Q: An aspartate in a loop of this bacterial Gcp-like domain-containing protein touches both CDR1 and CDR3 of the starting nanobody.

The target is MNIISIETATDWCGIALLVNDKCGKKIQKKIPRKHSEELPVFYNRLMLSTKFDDNKLDAIAVSIGPGSFTGLRIGLGFAKGLAFAKDIPIIPVPTLDVIARSSEEENDEFSVYLFSHSDIVYHQQYKNGKAINSPKASRWSSINQESYSVHYGCEELLKSKRNLSVFPRVEAVGRLAIENCESWVVKNPYSLVPNYISPFNVR

The nanobody starts as QVQLQESGGGLVQAGGSLRLSCAASGSVSSRNFMGWYRQAPGKQREFVAISMGSRTRYAGSVKGRFTISRDNAKNTVYLQMNSLEPEDTAVYYCNVTRVIDRYWGQGTQVTVSA

The predicted pose of the binder on its target:
């Protein structure tokens, strides 16, 4: 598959071109609060540098959250614009799966944490590289940390435990989309929005 | 909008073959994904096969027995089903995925007798 992938769930902003299931080129930079102005620039630079015929694109993959509210809206808005212009499907990709994949973690079991605010994290458990529960938002103190921790932005919360800090890699968005496209293509067209997890424990 | 009409279902003995067809009308192009899903009584709808541009993908349970093909000039997708087994008994649904929209046909019954 030939795919553009987009990742904007954190202070990183990224776009990648995958050609025949392989990452050909990517641009991903830590640019807090600049996603809306930089994402179109990244796309143009990517297309110019690769000279890829964008009429050969099969789909647009986009990380849909949980994560930065503003960043996710910018990424999805850009993905919709490209997909409508090319008349190709969008493949929504769960952000915690992207972090899990980006870690290249080989442990049988691990947890993924994405910092939200204060002492609140988005989290999900993985076994053999696959999610075994639904993503949640929880207060850190309510979480039982029995497995190895992969995270982004949780350094202050994880001081006493061995962990791996990993930002969500934009090429992992594309790889996950290719692997799961038959299940993850849009199911609800008029409500395709970022995954805004209700923080049940933080009301 | 997109309307989908499946045909070619029926009753067949185990080891037999059927060919399903799905004609799409409305705003459909060769850029859209077209595929087949199935639902047995009391079970969840499951993936069977999908055509994604020039590429195809199959569920593991049907790989080597089923072949998806597409006629873009007619906006029609086909499912050739060979070596049918009683476990293949289900309602087969055609699907089109267009940008952010998913469209489904009414389904066609396939029944495989022992």
């Amino acid at each position: 598959m030939n795919i553009i992938s987009i990742e904007t769930a954190t202070d990183w902003c990224g776009i990648a071109l995958l050609v025949n299931d392989k990452c050909g080129k990517k641009i991903q930079k830590k640019i807090p609060r600049k996603h809306s102005e930089e994402l179109p620039v990244f796309y143009n630079r990517l297309m110019l540098s690769t000279k890829f015929d964008d009429n050969k694109l099969d789909a647009i993959a986009v990380s849909i959250g949980p994560g930065s509210f503003t960043g996710l809206r910018i990424g999805l808005g850009f993905a919709k614009g490209l997909a409508f212009a090319k008349d190709i499907p969008i493949i929504p990709v769960p952000t915690l799966d992207v972090i899990a994949r980006s870690s290249e973690e080989e442990n049988d079991e691990f947890s993924v944490y994405l910092f939200s605010h204060s002492d609140i994290v988005y989290h999900q458990q993985y076994k053999n590289g696959k999610a075994i529960n639904s993503p949640k938002a929880s207060r850190w103190s309510s979480i039982n940390q029995e497995s190895y921790s992969v995270h982004y932005g949780c350094e202050e919360l994880l001081k006493s435990k061995r962990n791996l800090s990993v930002f969500p890699r934009v090429e992992a968005v594309g790889r996950l989309a290719i692997e799961n496209c038959e299940s993850w293509v849009v199911k609800n067209p008029y409500s395709l929005v970022p995954n805004y997890i209700s923080p049940f424990n933080v009301r | 909008q997109v309307q989908l009409q499946e045909s070619g279902g029926g009753l067949v003995q185990a080891g037999g073959s059927l060919r399903l067809s799905c004609a799409a009308s409305g705003s459909v192009s060769s850029r859209n994904f077209m595929g087949w899903y199935r639902q047995a009584p009391g079970k969840q709808r499951e993936f069977v096969a999908i055509s994604m541009g020039s590429r195809t993908r199959y569920a593991g349970s049907v790989k080597g027995r089923f072949t998806i093909s597409r006629d873009n000039a007619k906006n029609t997708v086909y499912l050739q089903m060979n070596s049918l087994e009683p476990e293949d008994t289900a309602v087969y649904y055609c699907n089109v995925t267009r940008v952010i929209d998913r469209y489904w046909g009414q389904g066609t019954q396939v029944t495989v007798s022992a």

How does it sit?

A: Its CDR1 and CDR3 flank that aspartate, target D87, while CDR2 lies near target D58 and E182. Numbering is sequential along each chain, with no antibody scheme. All structures and binding effects here are computed, not measured.

Q: What does R31Y+F33W+R55K+R57G do to the nanobody?

A: It scores far below the start. No reliable pose emerges. Originally, R31 hydrogen-bonds to the target backbone, F33 rests on target P89 and V185, and R55 and R57 pair with target D58 and E182. No single change can be blamed.

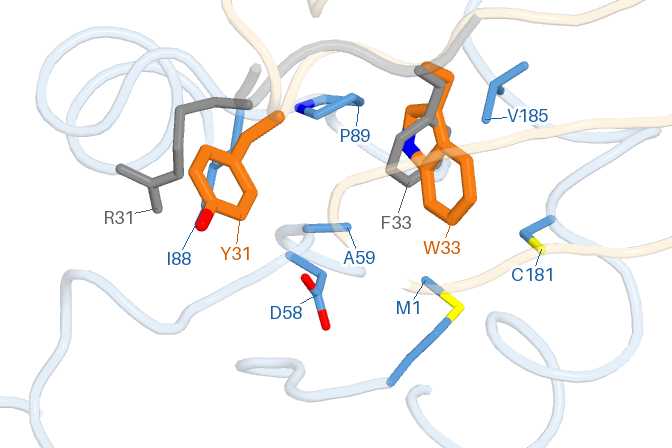
R31Y+F33W on the earlier pose near target I88 and P89, with old side chains gray, new ones orange and target residues blue. In every panel, a dashed line is a polar contact in that particular model; the text follows the consensus of the predictions, so the two can differ.

Q: And R31K+F33Y+G53D+R55K?

A: This is computed to be strongly unfavorable, and its placement is uncertain. Lysine offers fewer hydrogen-bond donors than arginine, and D53 may put negative charge beside target D58.

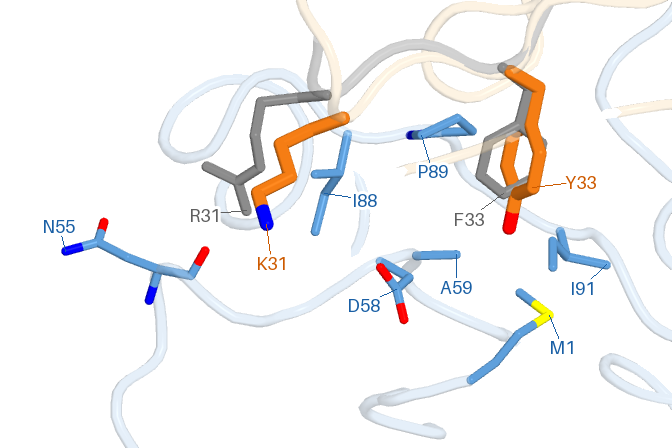
R31K+F33Y on the earlier pose, near target N55, D58 and P89.

Q: What about G53A+R57A?

A: The pair scores far below the start, without a dependable pose. G53 only grazes target D58, but alanine cannot reproduce R57's salt bridge to target E182 or its hydrogen bond to the I178 backbone.

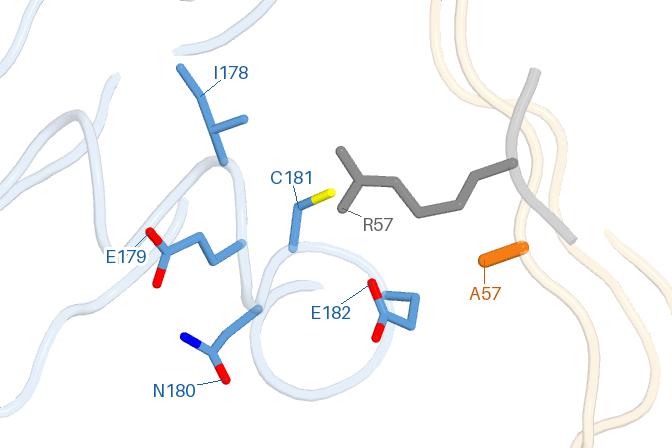
R57A beside target I178 and E182.

Q: How does R57I+T97E fare?

A: It too is computed to be very unfavorable. With no settled pose, the cause is an inference: isoleucine removes the charge facing target E182, while glutamate brings one to the CDR3 position against nonpolar target P89 and V185.

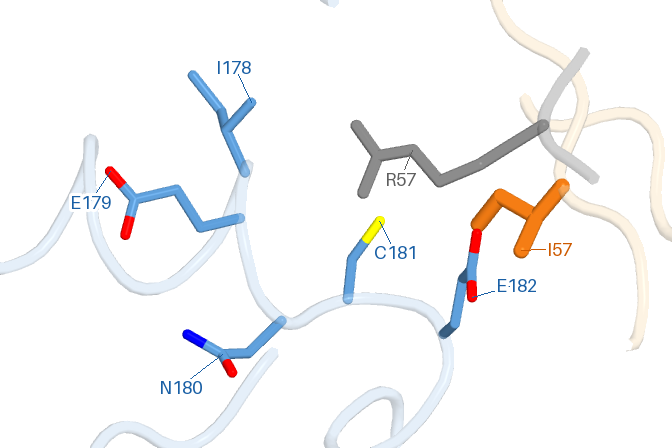
R57I beside target I178 and E182.

Q: What comes of R31Q+M52E+R55Q+R102D?

A: The variant scores far below the start and cannot be placed confidently. Three arginines give way and two acids arrive, which may suit this acidic site poorly. Originally, M52 rests on target M1 and C181, and R102 on target V186 and K187.

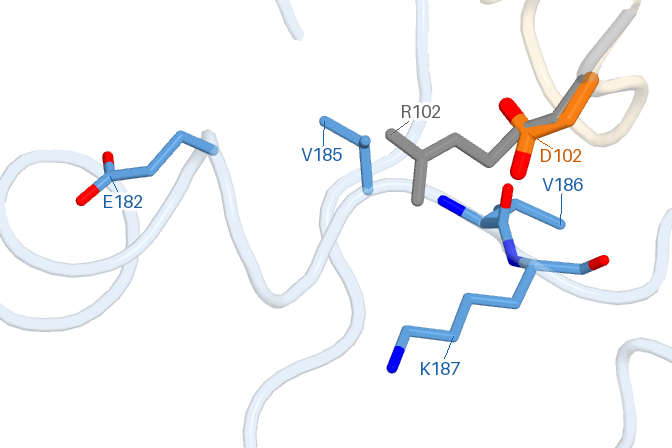
R102D on the earlier pose, near target V186 and K187.

Q: And R31H alone?

A: That change is computed to be strongly unfavorable, leaving the pose unresolved. R31 hydrogen-bonds to the backbone of target N55, L57 and K86, and histidine is probably too short to span them.

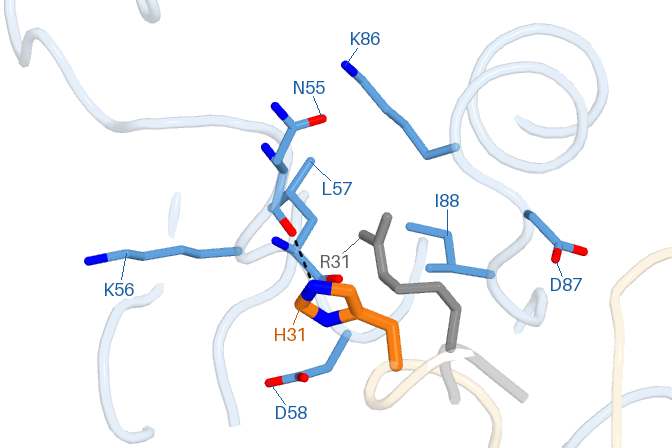
R31H near target N55, L57 and K86.

Q: What happens with F33W+R57K+T97V+I100L?

A: It scores above the start and becomes the current lead. W33 keeps phenylalanine's contacts with target P89 and V185, adds M1, A59, I91 and C181, and hydrogen-bonds to the D58 backbone. K57 keeps the salt bridge to target E182 and bonds to the backbone of E179 as well as I178. V97 offers target P89 and V185 a wholly nonpolar side chain. However, L100 loses target P189, and R98 its salt bridge to target D87. The broader packing may explain the gain, though no change is isolated.

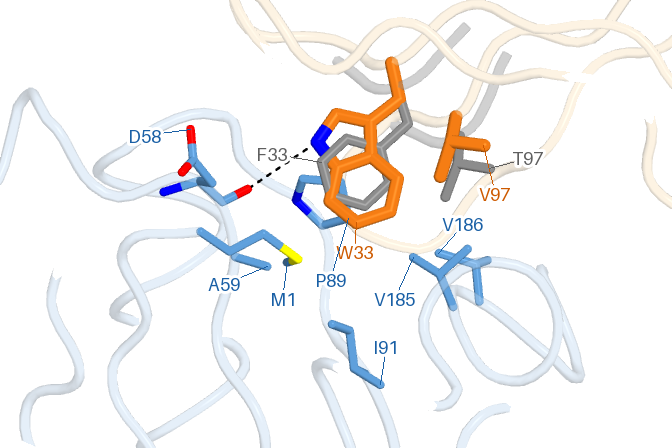
F33W+T97V among target M1, P89, I91 and V185.

Q: How about S54T+R55S in CDR2?

A: This is computed to be strongly favorable, and both changes carry forward. Where S54 had no lasting contact, T54 hydrogen-bonds to target N2 and D58 and leans on K56. S55 gives up arginine's packing on target M1 and salt bridge to D21, but also bonds to D58. Two short hydroxyl side chains seem to suit that aspartate.

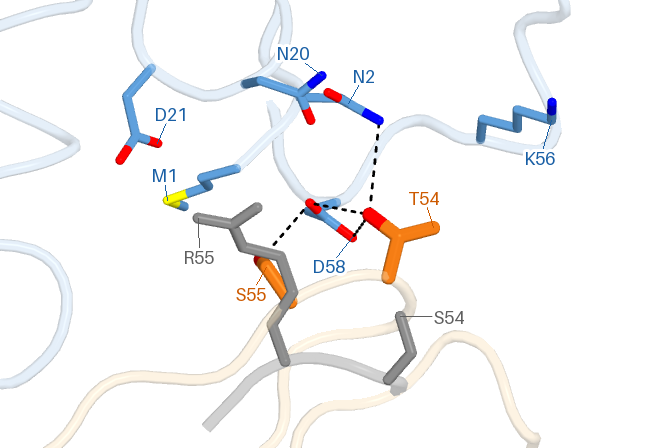
S54T+R55S near target N2, D21, K56 and D58.

Q: What does M52F+T54I+K57P+L100T give?

A: It scores far below the current lead, with no trustworthy pose. Isoleucine lacks T54's hydroxyl, proline lacks K57's charge, and threonine is a more polar partner for target F84. Phenylalanine might also crowd target M1.

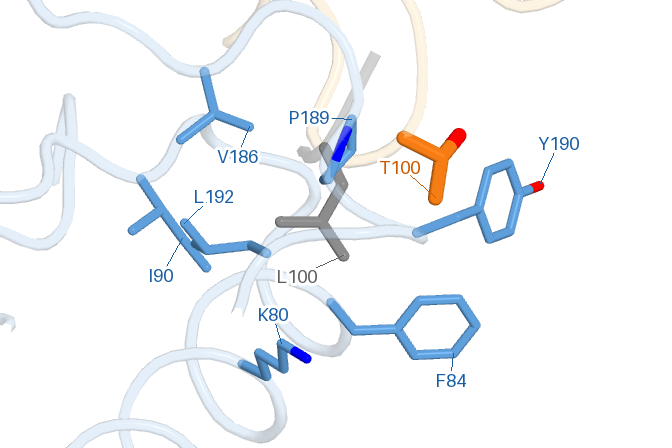
L100T near target F84, I90 and L192.

Q: And R102Q in CDR3?

A: The change is computed to be very unfavorable, and the pose becomes uncertain. R102 only brushes target E182 and V185 in the current lead, so its contacts do not explain this.

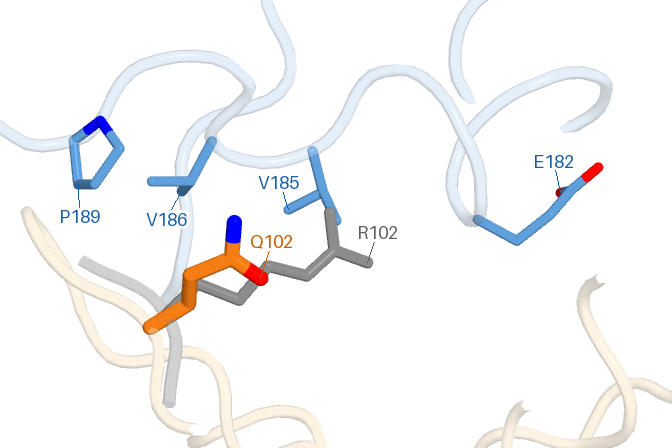
R102Q on the earlier pose, near target E182 and V185.

Q: What about the reversion L100->I?

A: It scores above the current lead and is kept. Leucine in that design packs only against target F84, whereas isoleucine also reaches P189 and L192. Its branching nearer the backbone probably fits this hydrophobic patch better.

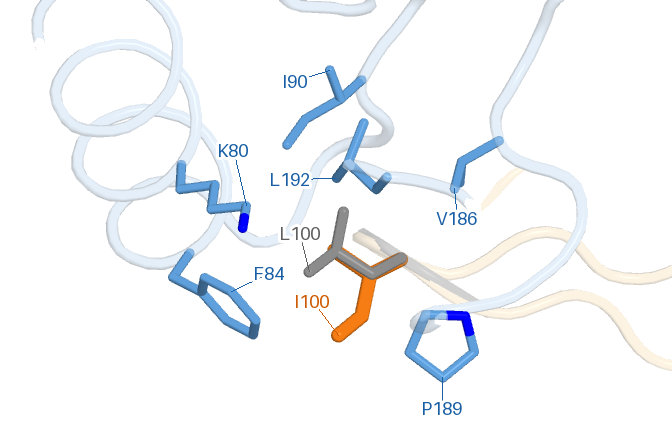
L100I among target F84, P189 and L192.

Q: How does G53R+S55N+K57E+V97Y do?

A: This is computed to be strongly unfavorable. R53 gains a salt bridge to target D58, and N55 bonds to target M1 and D21 instead of D58. But E57 loses lysine's salt bridge and backbone bonds, Y97 loses target P89, and R31 drops two backbone bonds. The new contacts apparently cannot compensate.

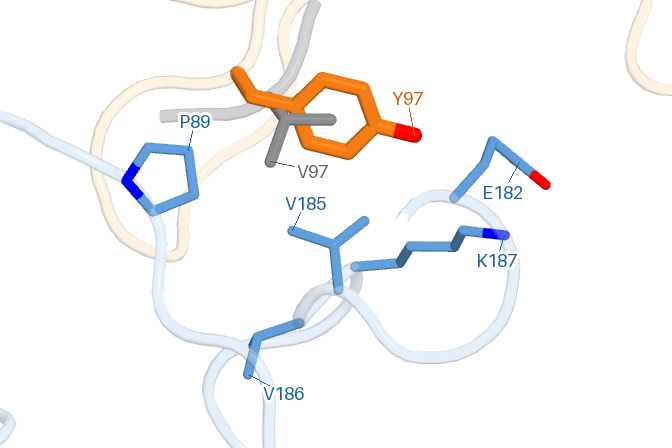
V97Y near target P89 and V185.

Q: And R31K+V99E?

A: The pair scores below the current lead. K31 keeps the backbone bonds to target N55 and L57 but misses K86. E99 retains the main-chain bond to target I90, yet loses A83 and sits near the like-charged D87. Some CDR2 contacts also disappear.

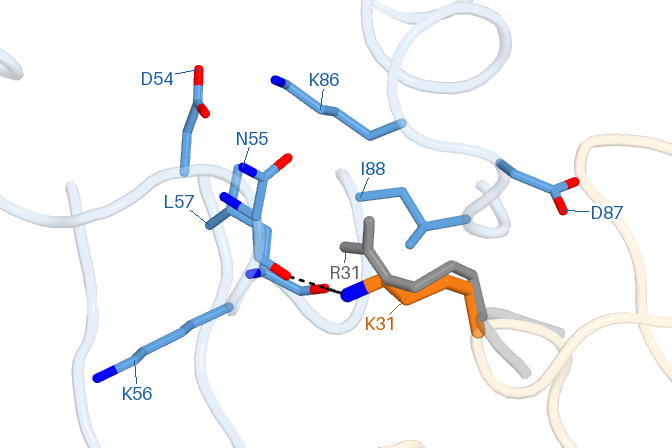
R31K near target N55, L57 and K86.

Q: What follows from G53R+R98W+V99A+I100V?

A: The variant is computed to be very unfavorable. R53 bonds to target N55 and D58, but W98 finds no stable partner. The smaller A99 and V100 lose the packing around target F84, and the main-chain bond to I90 goes, suggesting that CDR3 slips off its patch.

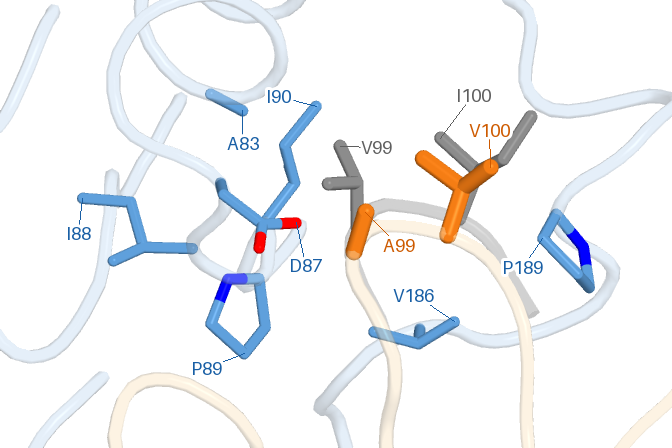
V99A+I100V near target A83, I90 and P189.

Q: What about N32V+V97A+R98I+I100L?

A: It scores far below the current lead. Valine loses N32's hydrogen bonds to target D87, A97 no longer reaches target P89, and I98 makes only glancing contact. L100 shifts from target F84, P189 and L192 to K80 and I90, consistent with the earlier preference for isoleucine.

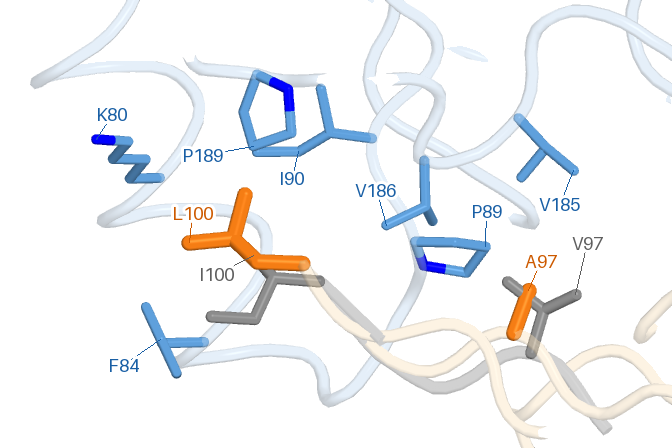
V97A+I100L near target K80, F84, P89 and I90.

Q: And N32K+G53N+V99G+D101G?

A: These changes are computed to be strongly unfavorable together. K32 loses the bonds to target D87. G99 keeps its main-chain bond to target I90 but none of valine's packing, while position 101 stays peripheral. Binder N53 bonds to the backbone of target N55 and L57 as R31 lets go of them, so the two may compete.

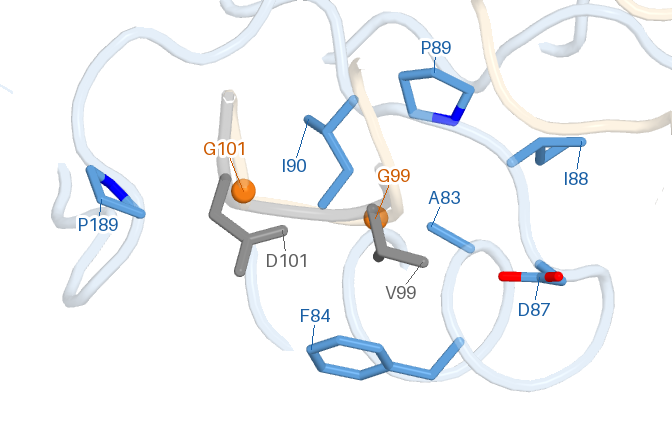
V99G+D101G near target F84, I90 and P189.

Q: Which design is best overall?

A: The one carrying F33W+S54T+R55S+R57K+T97V, with I100 restored. It scores far above the start, and its predicted interface is confident.

Its sequence is QVQLQESGGGLVQAGGSLRLSCAASGSVSSRNWMGWYRQAPGKQREFVAISMGTSTKYAGSVKGRFTISRDNAKNTVYLQMNSLEPEDTAVYYCNVVRVIDRYWGQGTQVTVSA

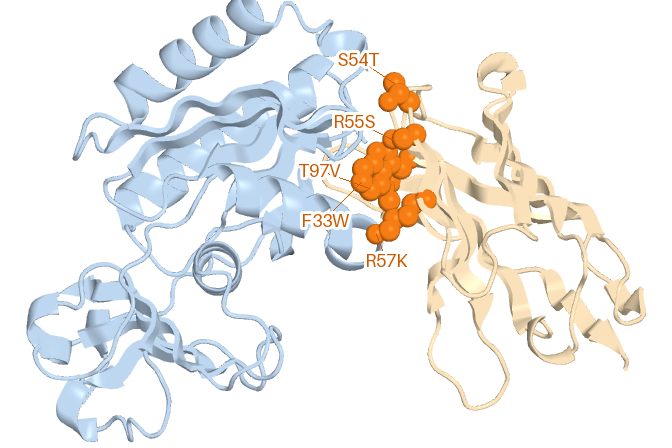
The final complex, with the target pale blue, the binder pale orange and side chains that differ from the start as orange spheres.

Q: What does this target want from a binder?

A: The predictions favor a nonpolar core: W33 and V97 over target P89 and V185, and V99 and I100 around target F84, with a main-chain bond from V99 to target I90. Around that core they favor arginine at 31 for the target backbone, S29 and N32 for target D87, small hydroxyl side chains at 54 and 55 for target D58, and a positive charge at 57 for target E182.

They disfavor histidine at 31, leucine at 100 and, for unclear reasons, glutamine at 102. On weaker evidence from combined changes, they also argue against replacing G53, shrinking the CDR3 hydrophobic residues, or placing acids near target D58, D87 and E182.